Side-chain preferences of a nanobody against a Cellvibrionales Nudix hydrolase domain protein

The site on this target, a Nudix hydrolase domain-containing protein from Cellvibrionales, mixes aromatic and aliphatic side chains with acidic and basic ones across strands, helices and loops. A binder must cover the nonpolar surface while leaving the neighbouring charges with water or a suitable partner.

Target sequence: MKNLSTKHYKTARCILYAEDKFLLAIHHHAKAKSKGKWGLPGGRTESGEHLEDTVRRELTEELKIHVGDLHKIGDYPHNDRWHRIYGAECHGQIQSFDRKELQEIAWYSLDQVFGLHESHQLHAGWEYAAMCEFERILNPVELI

Starting nanobody (VHH): EVQLVESGGGLVQAGGSLRLSCVASGISSWDGILAWYRQPPGNERDWVATIYGSLTEYADSVKGRFTVSRDNAKNTLYLQMNSLEPEDTATYYCWDITRFIWGQGTLVTVSS

Computed backbone of the complex, before any changes:
Amino acid sequence: MKNLSTKHYKTARCILYAEDKFLLAIHHHAKAKSKGKWGLPGGRTESGEHLEDTVRRELTEELKIHVGDLHKIGDYPHNDRWHRIYGAECHGQIQSFDRKELQEIAWYSLDQVFGLHESHQLHAGWEYAAMCEFERILNPVELI
Amino acid sequence: EVQLVESGGGLVQAGGSLRLSCVASGISSWDGILAWYRQPPGNERDWVATIYGSLTEYADSVKGRFTVSRDNAKNTLYLQMNSLEPEDTATYYCWDITRFIWGQGTLVTVSS
Repeated sequence: MKNLSTKHYKTARCILYAEDKFLLAIHHHAKAKSKGKWGLPGGRTESGEHLEDTVRRELTEELKIHVGDLHKIGDYPHNDRWHRIYGAECHGQIQSFDRKELQEIAWYSLDQVFGLHESHQLHAGWEYAAMCEFERILNPVELI
Repeated sequence: EVQLVESGGGLVQAGGSLRLSCVASGISSWDGILAWYRQPPGNERDWVATIYGSLTEYADSVKGRFTVSRDNAKNTLYLQMNSLEPEDTATYYCWDITRFIWGQGTLVTVSS
């Protein structure tokens, strides 16, 4: 039997922030309970890849963008594995996205993301909490 | 309705141990993604540990010293803190990430 660490691979995703809004996307290949729900861009690490490089590669592949500094938000569980979450300010407009990977993208205010959370329209269920942590890191705000 | 209350904080000598508890009230079955955070005096809040089902993860600064666990029969989340260091001094908060509910915190002071 292979002696495997519980963390021998990881998934990395990114919260993109611009002008008081956060980017969410619907991925084509989500599992049944998450199908059609709004989540974060990102994906699995490739062999030998650091988590930050994974996020940068996935943003280029899915959204055709590059970002500056990545802020580590934390590790969040979904589908029996850990997802590393980063945050980044998006300084340009997203001109297009990879329609093979993504069904839709949209920018939501934090209040609108809370509405999605309350109506169970978020892919993993922790996206709102992670966005609140990112906003706290960037700008001290009162939590509810 | 649902409230989280931490307890078990206090003054402890370096090298000592404490166990923190977080009890959820107003709910019959406390499921979800649960975490411990801490806020050192005059500093930002830091992640400590997360538990979801059988999955656990820890900040590098506490790995091997702290253990998060839960007792479903008591709707209680625990943080066992061993080999405490002065740098562990903080107000410790439990957080139900799924429901977006924070506890009010319990102060841990580790003296050298």

Numbering is sequential along each chain and follows no antibody scheme. All structures and outcomes are computed rather than measured, with a model scoring each interface. Each variant carries one substitution in the nanobody and is compared with the parent, the best design up to that point.

(1) E to S at position 57, in CDR2, makes the nanobody far more likely to bind, by the model. The starting design cannot be placed reliably on the target, whereas the variant docks with S57 hydrogen-bonded to target D75 and resting against target W82. A short, neutral hydroxyl side chain plausibly suits this spot better than a long one that brings a second carboxylate near the aspartate. The variant becomes the parent.

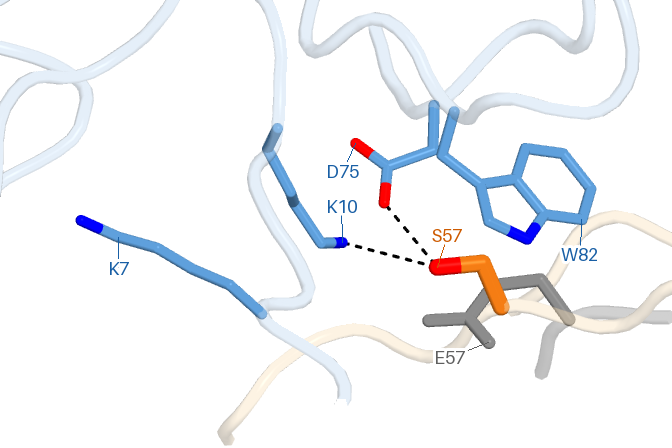
E to S at position 57, with the old side chain in gray, the new one in orange and target K7, K10, D75 and W82 in blue. Each close-up shows one of several predicted models, with close polar atoms joined by dashes; the text goes by what most predictions agree on, which may be fewer bonds.

(2) S to G at position 57 ranks far lower. Glycine has no side chain to replace the serine's contacts with target D75 and W82, and the model no longer settles on a binding mode. The missing hydroxyl is a likely cause, perhaps along with a more flexible backbone. S57 stays.

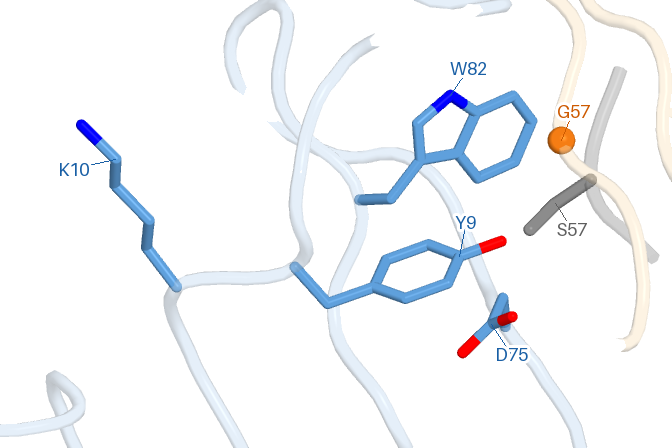
S to G at position 57, with target Y9, K10, D75 and W82.

(3) With F to S at position 100, in CDR3, the modelled interaction gets much weaker. F100 lies against the target's helical residues H117, Y128 and A129, while serine only grazes the last two. Binder W95 gains contacts with target A129 and E133, but the backbone of binder T56 loses its hydrogen bond to target W82. The helical patch appears to need more nonpolar surface than serine offers, and the parent is kept.

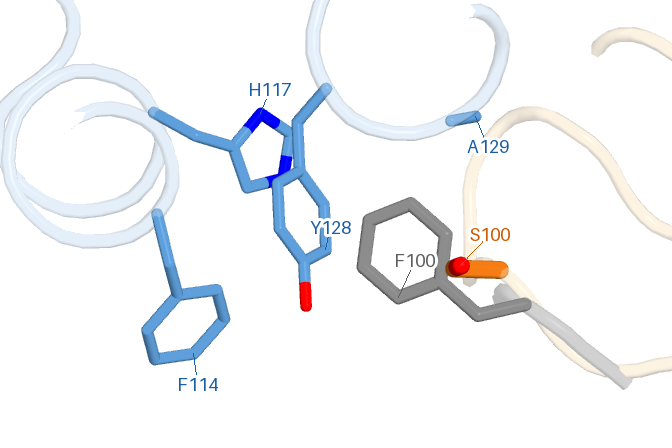
F to S at position 100, with target F114, H117, Y128 and A129.

(4) Y to V at position 52, in CDR2, is far inferior by the score. The tyrosine rests on target P77, but the valine variant has no dependable placement, so its contacts cannot explain the drop. Valine branches close to the backbone and lacks a hydroxyl, and either feature might disfavor it in this loop. The parent keeps Y52.

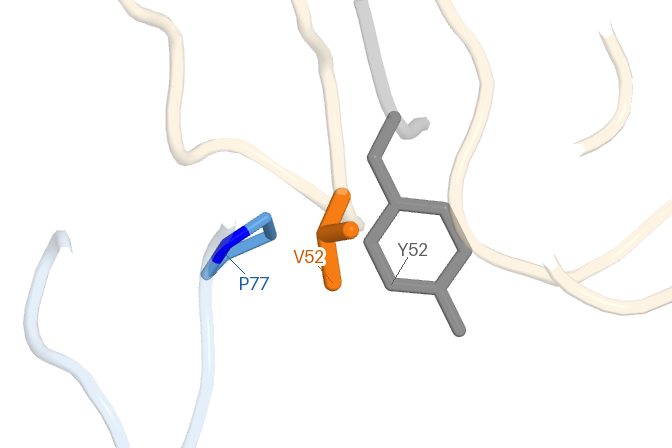
Y to V at position 52, with target P77.

(5) L to M at position 55, in CDR2, ranks higher. Leucine touches only target W82, whereas methionine also reaches target D80 and R81. Its longer, unbranched chain probably follows the surface more closely where the target's loop runs into a strand. M55 is carried forward.

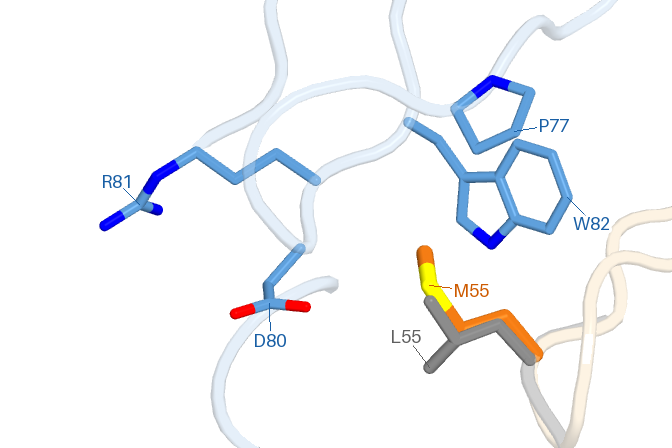
L to M at position 55, with target P77, D80, R81 and W82.

(6) After W to M at position 95, in CDR3, the nanobody is less likely to bind, by the model. Tryptophan sits against target A129 and E133, while methionine makes no lasting contact with the target. The broad, rigid indole seems to span a gap that a flexible chain leaves open, and W95 is retained.

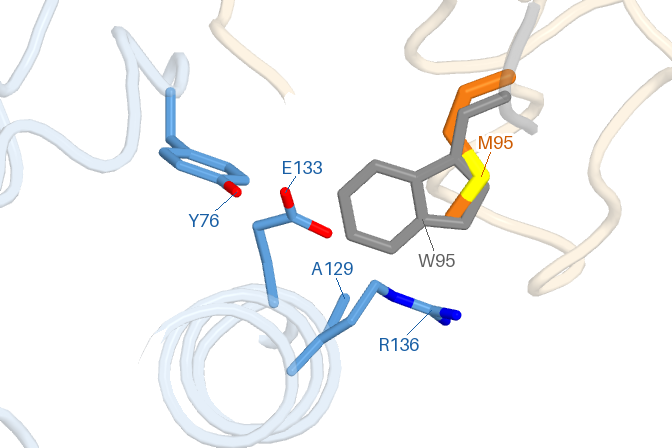
W to M at position 95, with target Y76, A129, E133 and R136.

(7) F to E at position 100 ranks far below the parent. Glutamate still meets target Y128 and A129 but no longer H117, and the hydrogen bond from binder Y37 to target Y76 disappears. The likely cost is that of stripping water from a carboxylate to lay it on a largely nonpolar patch. The substitution is dropped.

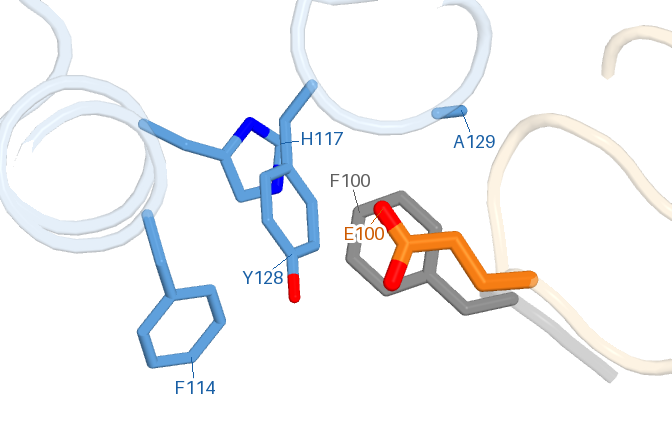
F to E at position 100, with target F114, H117, Y128 and A129.

(8) F to L at position 100 makes the modelled interaction stronger. Leucine keeps the contacts with target Y128 and A129 and gives up the one with H117. Glutamate touches the same residues, so the difference probably lies in leucine's hydrophobic character. The contacts do not show why it surpasses phenylalanine. L100 joins M55 and S57 in the parent.

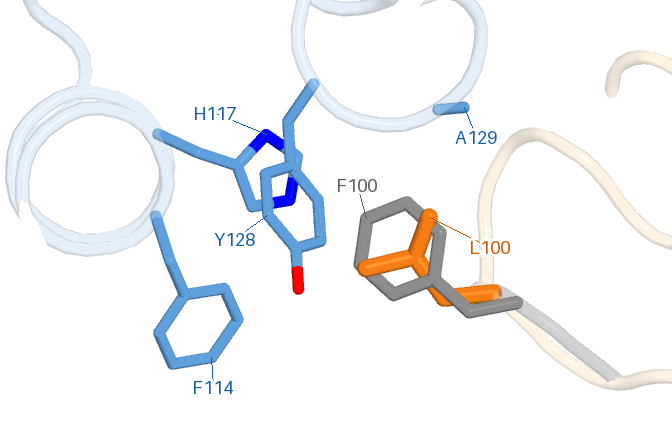
F to L at position 100, with target F114, H117, Y128 and A129.

(9) Y to S at position 52 ranks about level with the parent. Serine touches target P77 just as tyrosine does, so the aromatic ring appears dispensable. This suggests that valine's drawback is its branching or lack of polarity more than its smaller size. With no clear gain, Y52 remains.

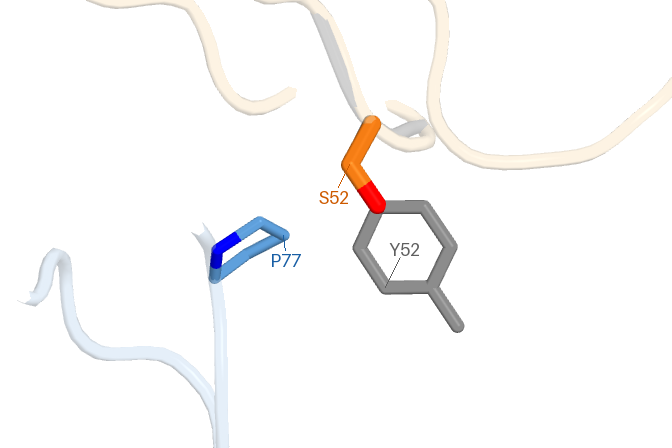
Y to S at position 52, with target P77.

(10) S to E at position 57 leaves the nanobody far less likely to bind, by the model. Restoring the starting residue removes the serine that engages target D75 and W82, and the docking becomes uncertain again. M55 and L100 do not compensate for what is probably a mismatch of length, charge or both. The parent stands.

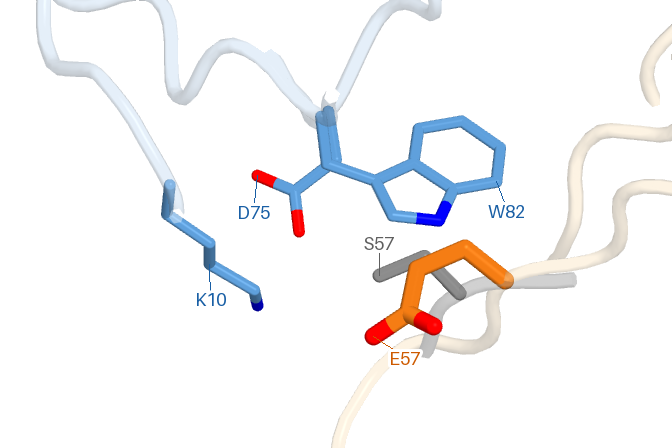
S to E at position 57, with target K10, D75 and W82.

(11) G to N at position 53, in CDR2, is roughly equivalent by the score. Neither residue holds a consistent contact with the target, so the added amide presumably has room but nothing to gain. G53 is kept.

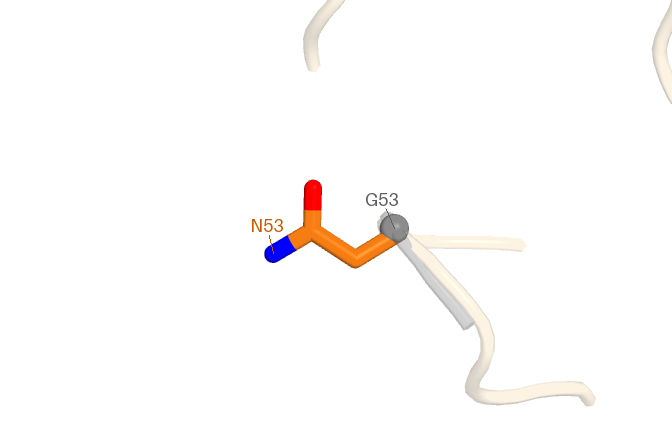
G to N at position 53, with no target residue near enough to be drawn.

(12) With I to F at position 97, in CDR3, the design ranks far lower. Both side chains contact target Y76, but the nanobody's framework loses interactions elsewhere. Binder E44 no longer hydrogen-bonds to target H71, and binder R45 loses its salt bridge with target E133 and its contact with target R136. The larger ring may keep the framework from seating fully. I97 stays.

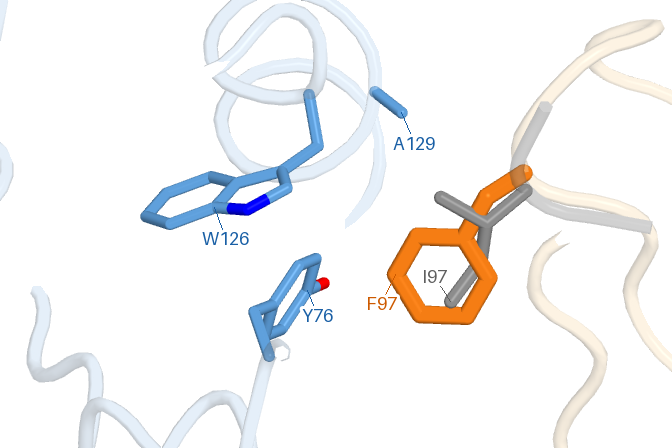
I to F at position 97, with target Y76, W126 and A129.

(13) I to S at position 33, in CDR1, greatly weakens the modelled interaction. Both residues touch target P77, so a change of partners does not account for the result. Isoleucine may simply cover the nonpolar proline ring better than a small polar residue can. The parent is unchanged.

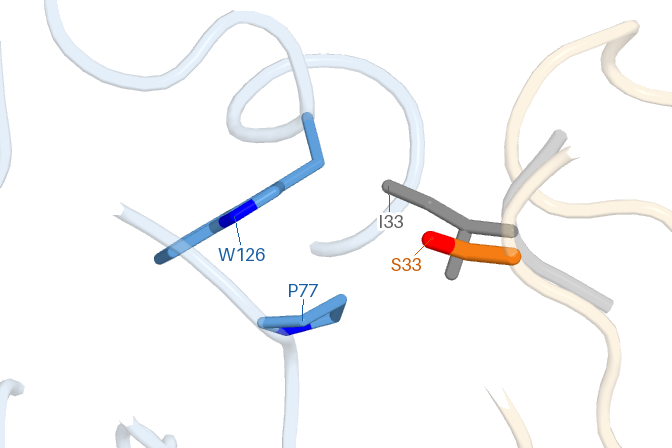
I to S at position 33, with target P77 and W126.

(14) S to G at position 57, now in the parent carrying M55 and L100, is far inferior by the score. As in variant 2, the hydroxyl that bonds to target D75 is gone and no reliable complex emerges. The preference for serine holds in both backgrounds, and S57 is retained.

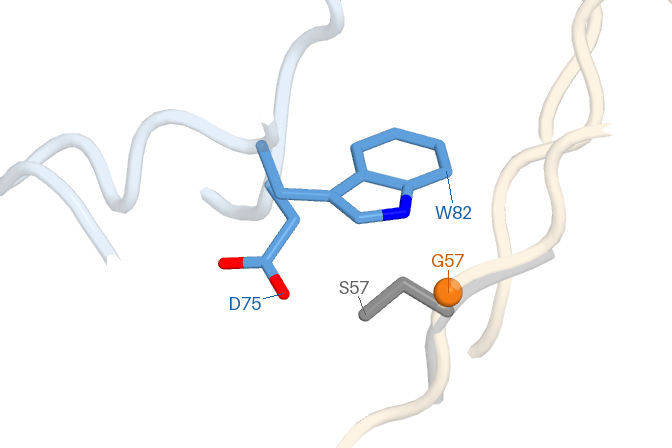
S to G at position 57, with target D75 and W82.

(15) S to Q at position 57 ranks far lower. Glutamine preserves the hydrogen bond to target D75 and the contact with target W82, but the nanobody shifts on the site. Binder Y37 loses its hydrogen bond to the backbone of target I73, binder W47 leaves that same residue, and binder E44 trades its hydrogen bond to target H71 for a salt bridge with target R136. Binder M55 gains contact with target P77, and the backbone of binder T98 bonds to target H117, without making up the loss. Since glutamine is neutral, its length is the likely fault: it seems to reach the same partners by displacing the rest of the interface. The parent is kept.

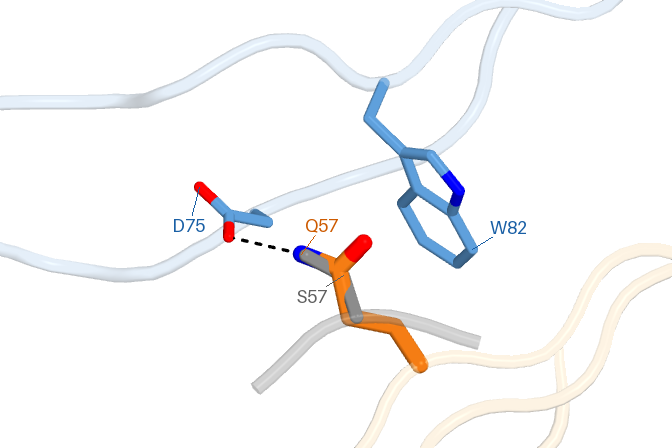
S to Q at position 57, with target D75 and W82.

The best design overall is variant 8, which combines E to S at position 57, L to M at position 55 and F to L at position 100. It ranks far higher than the starting nanobody, and its interface is predicted with confidence.

Final sequence: EVQLVESGGGLVQAGGSLRLSCVASGISSWDGILAWYRQPPGNERDWVATIYGSMTSYADSVKGRFTVSRDNAKNTLYLQMNSLEPEDTATYYCWDITRLIWGQGTLVTVSS

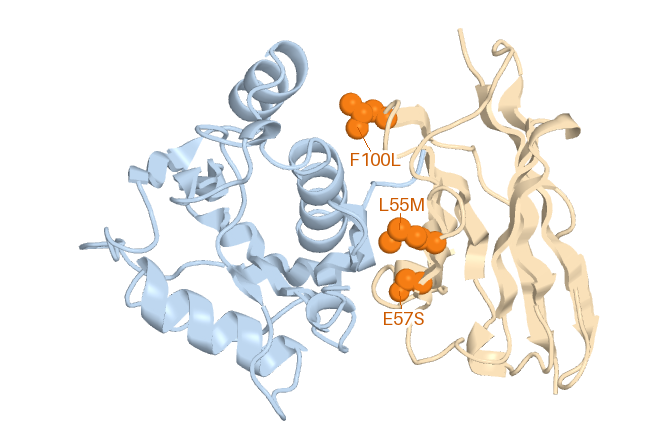
The whole final complex, with the target in pale blue, the binder in pale orange and the side chains that differ from the start as orange spheres.

Against target D75 and W82, the predictions favor a small, neutral hydrogen-bonding residue at binder position 57, where serine far outranks glycine, glutamate and glutamine. Nearby, they favor a long, flexible methionine at position 55 along target D80 to W82. Binder T50 and T56 add hydrogen bonds in this region, though neither is varied.

The nonpolar contacts call for matched shapes. The model prefers isoleucine at position 33 on target P77, isoleucine at 97 on target Y76, and leucine at 100 on target Y128 and A129. It also prefers tryptophan at 95, which in the final complex lies on target A129 and hydrogen-bonds to target E133. Position 52 accepts tyrosine or serine, and position 53 glycine or asparagine.

The binder's framework residues Y37, E44, R45, W47 and W102, also untested, complete the modelled interface against the target's strand from H71 to Y76 and its helical E133, R136 and I137. The predictions favor preserving these contacts by avoiding extra bulk at positions 57 and 97. They also argue against glutamate at 57 or 100, serine at 33 or 100, methionine at 95 and valine at 52.